# Fitting a minibinder to a YopX domain protein

The site on this YopX protein domain-containing protein from Streptomycetaceae mixes hydrophobic side chains with acidic and basic ones. A binder has to cover the greasy surface while giving any charge it buries a substitute for water.

Target sequence: MRQRLLGGGMWDGPFYRVKREDYEICFLPREGEDLEEVCNVDMWLTFPDGNRWSGTIFTLDEVQRLMDRWKDTGECLDGTYFYCWDELIVRHAGISSMVRVIDDLVVTGDYECALRPIGPEKDLED

Starting minibinder, 68 residues: MSPKQMLRFAFKVTFNYLISDGVDKGDEDAIRAFVERMVRYIYGGTINEEEYEEIVEEIYQMVLERLQ

Structure prediction before any mutation:
């Protein structure tokens, strides 16, 4: 079986959703991006109660690329530092690798420290 | 998910990709064009034209505020 795009992932418009028994991981890759080369992507983690947690996942190489460019464009004291609201830095590109990281954070419970809550999916219930 | 429930996430992703792709932060026309593309991409056909215009404007203003 080809593992690079796990059989648990499905496209929903621009969103790539990976279902787990007790949660779902949703990525918003750039249009046309090769999922195994993804190195800078926003995502959210959803639990059955509808609560969601957002993150922006960067590879270490992508962080360096951004900070190097910022030397010229001026962001973050000309690239002196890097931050994002909810950044998670990983070593390997690819959605499949990032899913493994999120799965581990759920197992350990550390997603509550690494990711930012963004509220439930629904506003009201009947 | 309602369009408003997605607004903060759409802004977050739009800002990240704008910065990551190197859109000139002093070029307001380029910024607006980028926001428009992102809103069409994220929301697709799930919103009408009135909603689209409102969302684009809100995200554009949030982006400008964040850029100073």
């Amino acid at each position: 079986m080809r593992q690079r795009l796990l059989g648990g992932g499905m496209w929903d418009g621009p969103f790539y959703r990976v279902k787990r028994e007790d949660y779902e991981i949703c990525f918003l890759p750039r249009e046309g991006e090769d999922l195994e080369e993804v190195c800078n992507v926003d995502m959210w983690l959803t639990f059955p109660d509808g609560n969601r947690w957002s993150g922006t996942i960067f590879t270490l190489d992508e962080v360096q690329r951004l900070m190097d460019r910022w030397k010229d464009t001026g962001e973050c004291l000309d690239g002196t530092y890097f931050y994002c609201w909810d950044e998670l830095i990983v070593r390997h590109a690819g959605i499949s690798s990032m899913v493994r990281v999120i799965d581990d954070l759920v197992v350990t419970g550390d997603y509550e420290c690494a990711l930012r809550p963004i509220g439930p999916e629904k506003d009201l219930e009947d | 998910m309602s369009p408003k429930q997605m607004l903060r996430f759409a802004f977050k992703v739009t800002f990240n990709y704008l910065i990551s792709d190197g859109v000139d932060k002093g070029d307001e026309d380029a910024i607006r064009a980028f926001v428009e593309r992102m809103v069409r991409y994220i929301y697709g056909g799930t919103i009408n034209e009135e909603e689209y215009e409102e969302i684009v404007e809100e995200i554009y203003q949030m982006v400008l505020e964040r850029l100073q």

All structures here are computed, so every effect on binding is a prediction rather than a measurement. Each variant is built from, and compared with, the best design so far, called the reference.

## An outlying loop and the middle of the first helix

Asn48Thr changes a binder loop residue that has no steady contact with the target. Predicted binding after this mutation is weaker. The variant cannot be placed reliably on the target, and the contacts do not explain why.

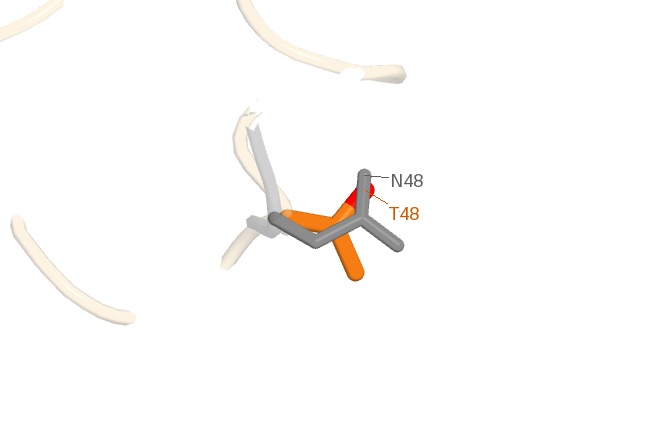
Asn48Thr overlaid on the reference pose, with the old side chain gray and the new one orange; target residues, blue in close-ups, are too distant to appear. Throughout, dashed lines are the polar contacts of just the one model drawn; the text follows the consensus of the predictions, so the two can differ.

Val13Ala + Asn48Thr pairs that loop mutation with one in the first helix, where Val13 rests against target Leu28 and Asp42. This binder is predicted to bind far more strongly than the reference, and both mutations are carried forward. Ala13 touches only Asp42, Thr48 has no steady partner, and binder Gln5 stops packing against target Asp123. Since Asn48Thr alone is unfavorable, the gain probably comes from alanine, whose small size may let the helix settle more comfortably.

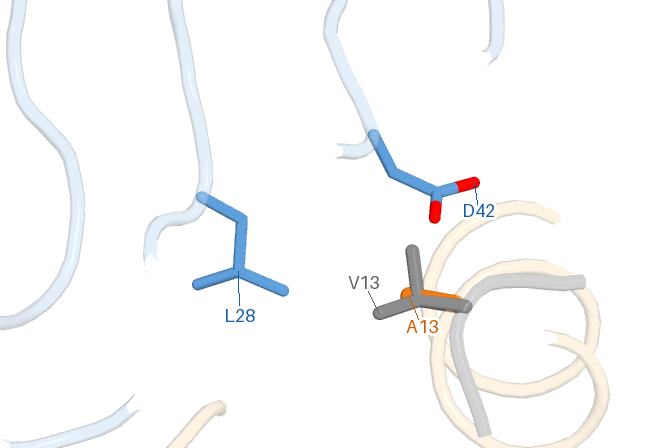
Val13Ala beside target Leu28 and Asp42.

## The hydrophobic patch and its charged border

The binder is next altered by Met6Gln + Tyr41Lys. Met6 touches target Phe15, while Tyr41, in the second helix, lies against target Pro14 and Leu28 through Glu31 and hydrogen-bonds to the Pro29 backbone. The modeled grip is greatly loosened. Gln6 holds no steady contact, Lys41 keeps only Pro14, and binder Ser20 loses its bond to target Arg65, although binder Tyr17 gains some packing. Lost hydrophobic coverage at either mutated position could be responsible.

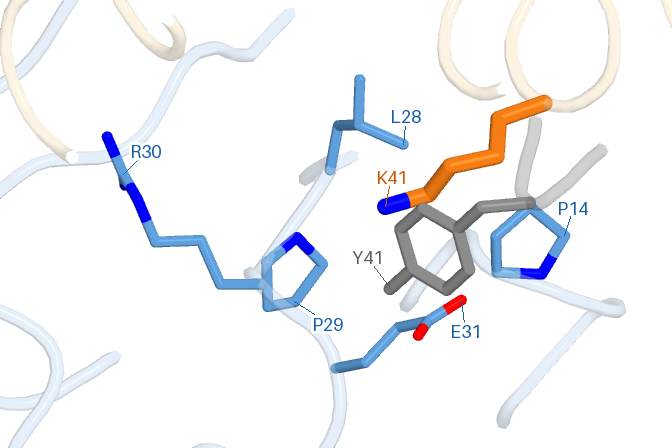
Tyr41Lys with target Pro14 and Leu28 through Glu31.

Phe9Arg replaces a ring nestled among target Phe15, Leu28, Asp42, Met43 and Trp44. If the binder takes on this mutation, its engagement will likely be severely impaired. No dependable complex emerges. Even with Asp42 nearby, this largely nonpolar pocket probably cannot repay the cost of burying a charge.

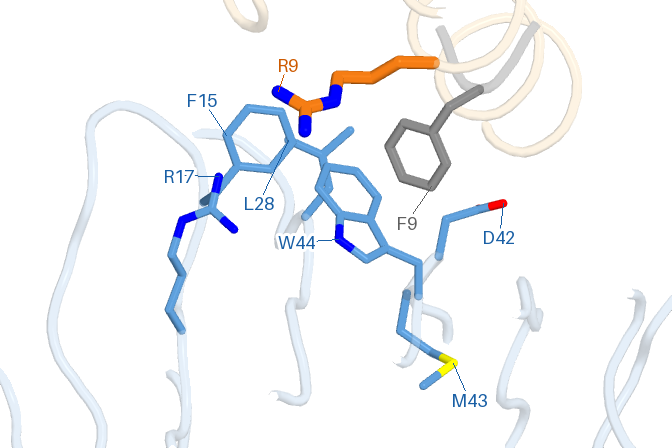
Phe9Arg overlaid among target Phe15, Leu28, Asp42 and Trp44.

Asp21Tyr removes the binder's salt bridge to target Arg30. Computed binding afterward is much weaker, and the binder's placement becomes uncertain. A bulky neutral ring is presumably a poor substitute for a carboxylate beside arginine.

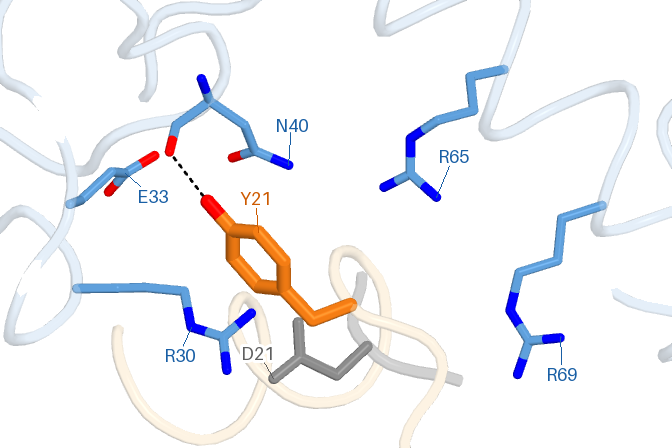
Asp21Tyr near target Arg30, Asn40, Arg65 and Arg69.

Arg8Asp + Phe11Asp changes peripheral residues: Arg8 grazes target Ile118 and Asp126, and Phe11 brushes target Trp85. This variant is expected to bind far more weakly than the reference, and it finds no convincing position. The added acids may be repelled by the target's own, though neither mutation is tested alone.

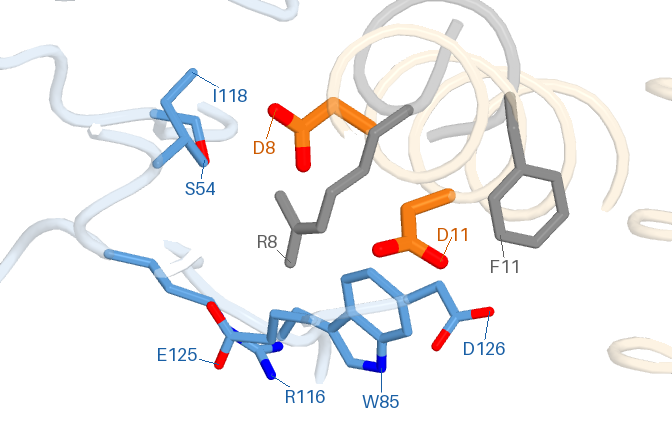
Arg8Asp + Phe11Asp overlaid near target Trp85, Ile118 and Asp126.

Met6Tyr + Arg8His alters the binder where Met6 meets target Phe15 and Arg8 skims target Ile118 and Asp126. Its predicted grip is loosened. Tyr6 contacts target Phe15 and Trp44 and hydrogen-bonds to Arg17, while His8 leans on Ile118. However, binder Met1 loses target Arg52, and binder Tyr17 loses target Val41 and a bond to the Asp42 backbone. The local gains may come at the expense of fit elsewhere.

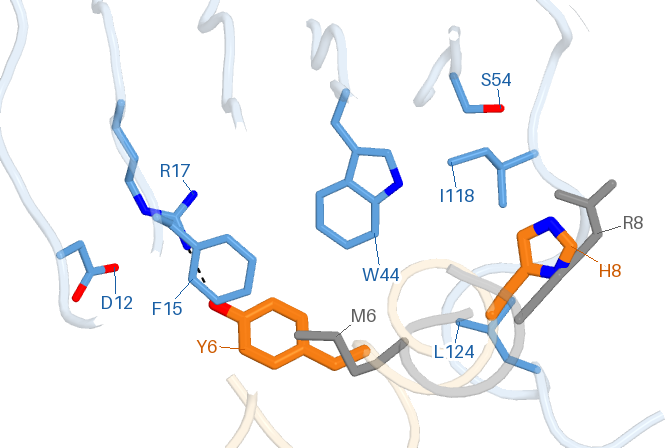
Met6Tyr + Arg8His with target Phe15, Arg17, Trp44 and Ile118.

## Around the target's Asp42

Met6Trp + Lys12Gln replaces the methionine on target Phe15 and a lysine that forms salt bridges with target Asp42 and Asp86, hydrogen-bonds to Thr56 and lies against Trp85. With these mutations, engagement is expected to be badly impaired. The model offers no trustworthy arrangement. Loss of the positive charge is a plausible cause, but tryptophan's bulk may contribute.

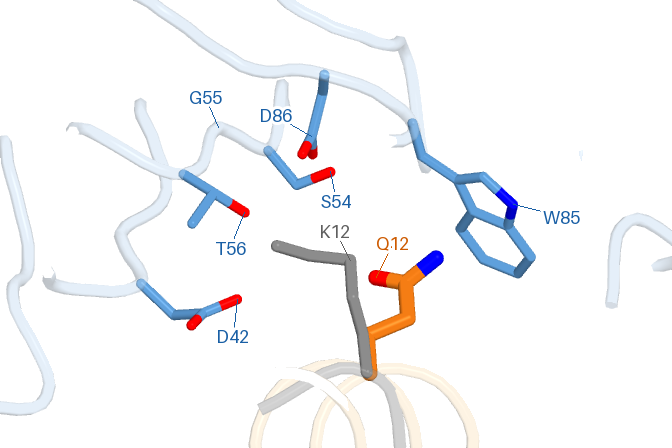
Lys12Gln overlaid near target Asp42, Thr56, Trp85 and Asp86.

Phe9Leu + Ala13Ile shrinks the side chain in the pocket by target Trp44 and enlarges the one against target Asp42. Predicted binding after this exchange is far weaker, with no well-defined pose. Leucine may underfill the pocket, isoleucine may crowd the target, or both.

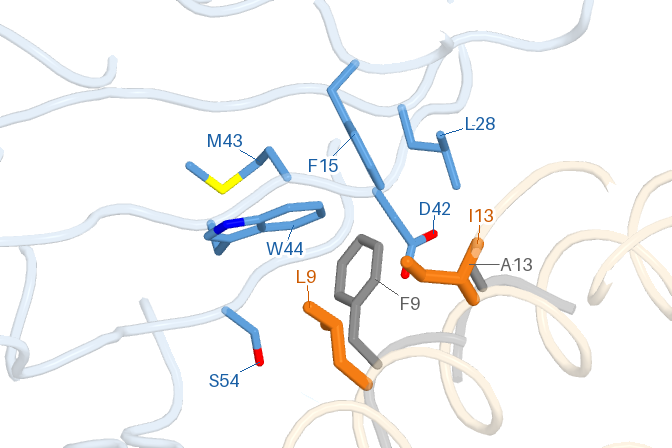
Phe9Leu + Ala13Ile with target Phe15, Leu28, Asp42 and Trp44.

Ala13Arg changes only the methyl group touching target Asp42. This binder is computed to bind much more weakly than the reference. Arginine could in principle pair with the acid, but no reliable complex appears. As the valine and isoleucine designs also suggest, space here seems tight.

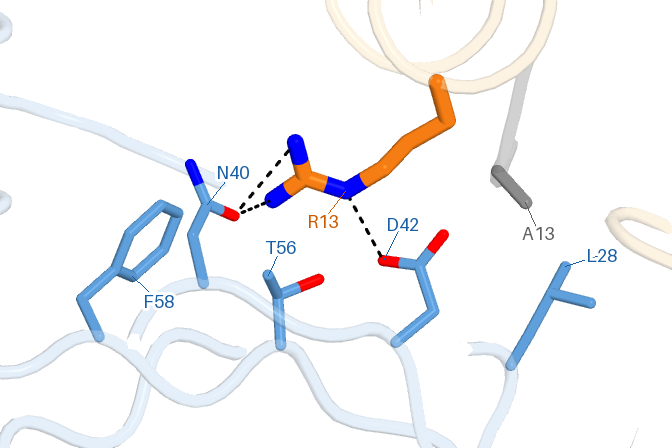
Ala13Arg among target Leu28, Asn40, Asp42, Thr56 and Phe58.

Lys12Asn alters the binder residue that bridges target Asp42 and Asp86, this time alone. The modeled grip is sharply loosened, and the binding geometry is left unresolved. Short, neutral asparagine probably cannot satisfy these acids, and the earlier glutamine likewise lacks the charge.

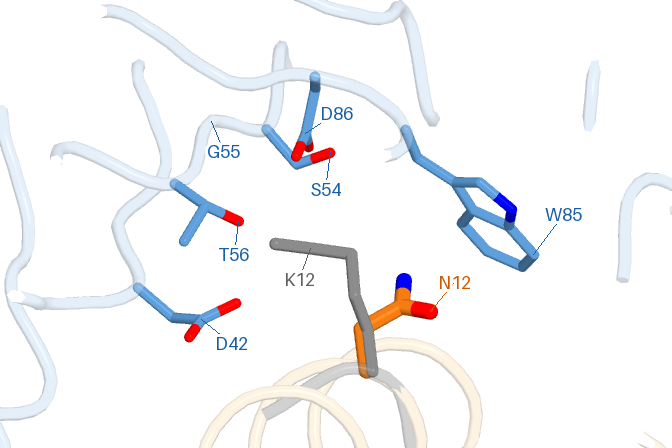
Lys12Asn overlaid beside target Asp42, Thr56, Trp85 and Asp86.

Arg8Tyr + Phe9Lys replaces the arginine lightly touching target Ile118 and Asp126, along with the ring beside target Leu28 and Trp44. If the binder takes on both, its predicted engagement is greatly impaired. It has no dependable placement. As with Phe9Arg, a charge in the pocket is the likely problem, though Tyr8 may share the blame.

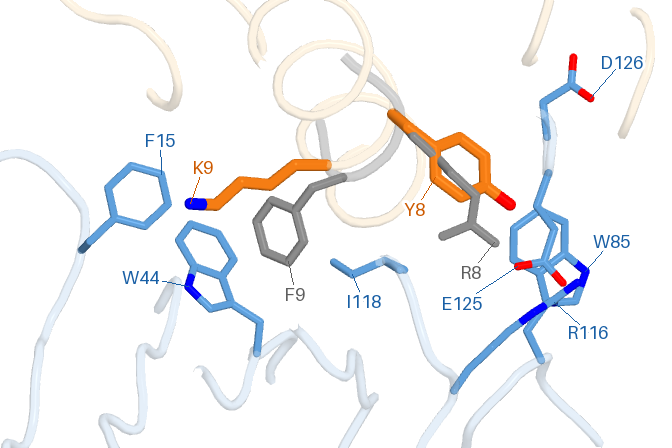
Arg8Tyr + Phe9Lys overlaid near target Phe15, Trp44, Trp85 and Ile118.

## The polar contacts near the target's Asn40

Ser20Trp replaces a serine that hydrogen-bonds to target Asn40 and, through its own backbone, to target Arg65 and Arg69. Binding afterward is predicted to be far weaker. The complex cannot be modeled with confidence, perhaps because an indole is too large for this close polar network.

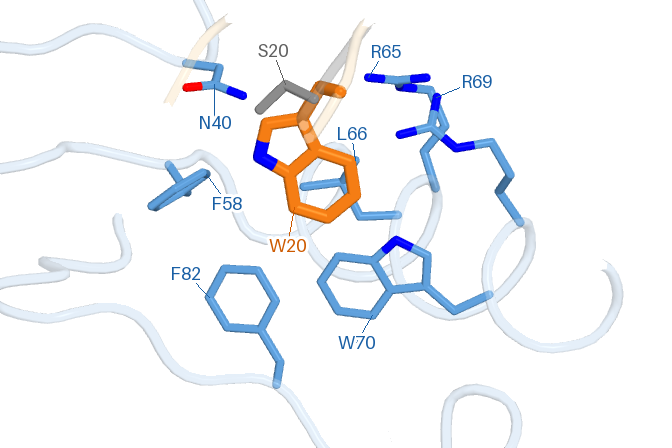
Ser20Trp overlaid among target Asn40, Arg65, Arg69 and Trp70.

Asn16Leu + Ser20Ala removes that same serine hydroxyl and an amide that hydrogen-bonds to target Asn40 and Asp42. This variant is expected to bind much more weakly than the reference, and its position is uncertain. Neither new side chain can form hydrogen bonds, which may leave the target's polar groups unsatisfied; their separate effects are unknown.

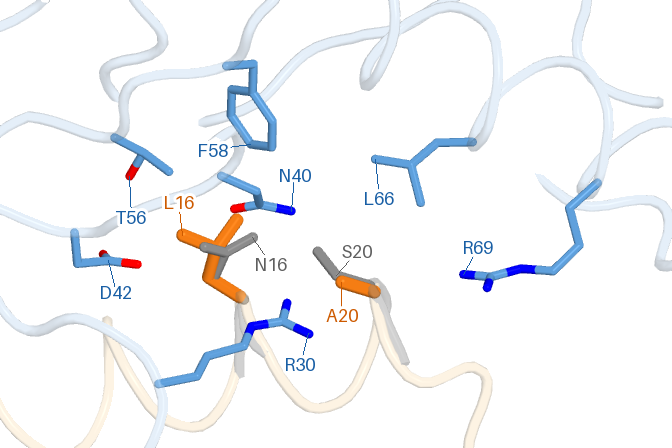
Asn16Leu + Ser20Ala overlaid near target Asn40, Asp42 and Arg69.

## The second helix and the target loop facing it

Phe11Tyr + Tyr41Asn alters the binder at its glancing contact with target Trp85 and its broad contact with target Pro14 and Leu28 through Glu31. The computed grip is greatly loosened, and no credible pose remains. Losing the ring at position 41 would also fit the earlier lysine result, but neither variant isolates that change.

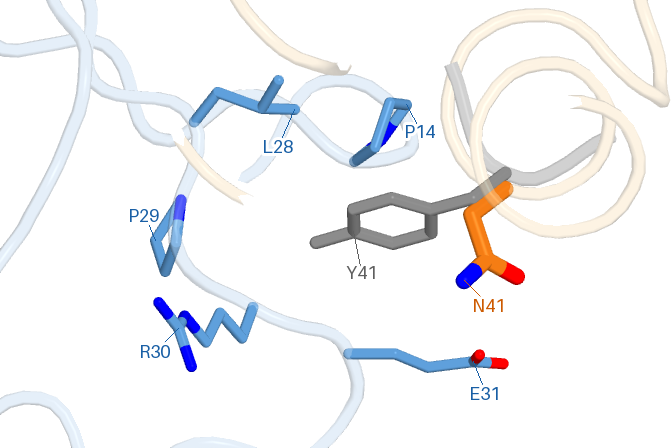
Tyr41Asn overlaid by target Pro14 and Leu28 through Glu31.

Tyr41Phe keeps the ring and removes only the hydroxyl, which bonds to the backbone of target Pro29. With this mutation, the binder's engagement will likely be severely impaired. The model cannot place it securely. A ring alone seems insufficient, possibly because the hydroxyl suits the loop's polar backbone.

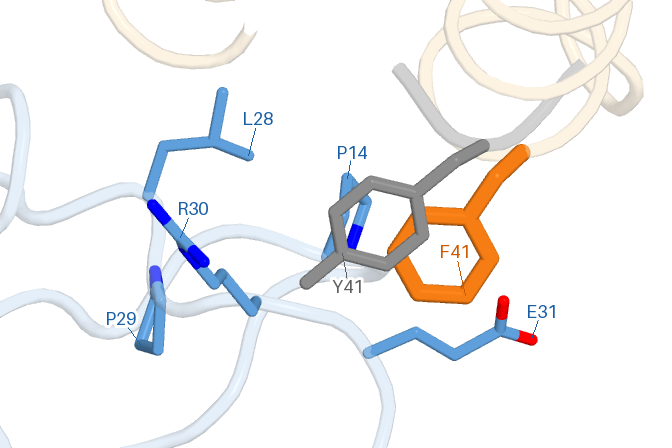
Tyr41Phe overlaid against target Pro14 and Leu28 through Glu31.

Met38Arg changes a second-helix residue with no steady target contact. Predicted binding after this mutation is stronger, and the variant becomes the reference. Arg38 lightly brushes target Leu28 through Glu31. Binder Tyr17 gives up target Val41 and bonds to the Leu28 and Asp42 backbones, and instead packs against Asn40 and bonds to its backbone. Attraction between Arg38 and target Glu31 may help, as may the Tyr17 shift, but the contacts do not settle the cause.

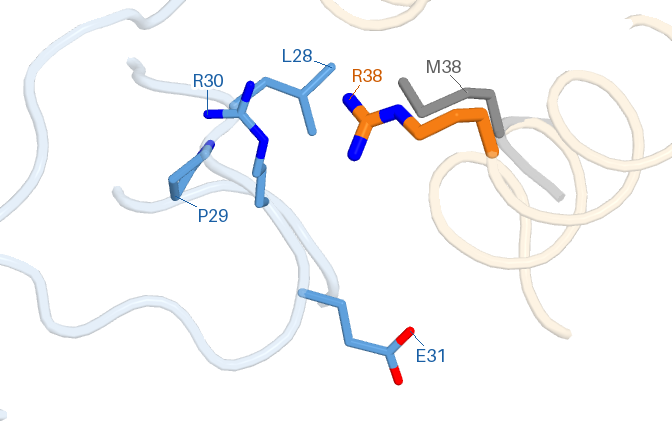
Met38Arg facing target Leu28, Pro29, Arg30 and Glu31.

## The whole interface

The best design overall carries Val13Ala + Met38Arg + Asn48Thr. Its interface is modeled with confidence, and it is predicted to bind far better than the starting design.

Final sequence: MSPKQMLRFAFKATFNYLISDGVDKGDEDAIRAFVERRVRYIYGGTITEEEYEEIVEEIYQMVLERLQ

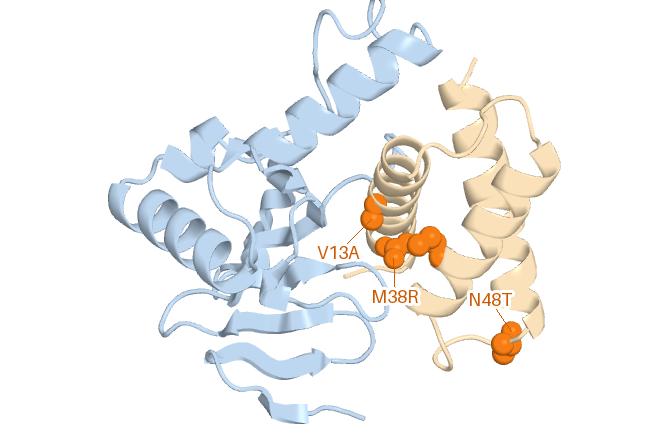
The final complex, with the target pale blue, the binder pale orange and side chains that differ from the start as orange spheres.

The predictions favor a first helix that matches the target's chemistry turn by turn. Binder Phe9 fills the hydrophobic pocket, Lys12 supplies a positive charge to target Asp42 and Asp86, and Ala13 stays small. Farther along, binder Asn16 and Ser20 offer compact hydrogen-bonding groups to target Asn40, and binder Asp21 pairs with target Arg30.

On the second helix, they favor arginine at position 38 and tyrosine at 41. The tyrosine's bond to target Pro29 is not a steady feature of the final model, so the role of its hydroxyl remains uncertain.

They argue against charge at binder position 9, bulk at 13 or 20, and neutral replacements at 12 or 21. Acids at 8 and 11 and replacements for Met6 also look unpromising, although that evidence comes only from paired mutations.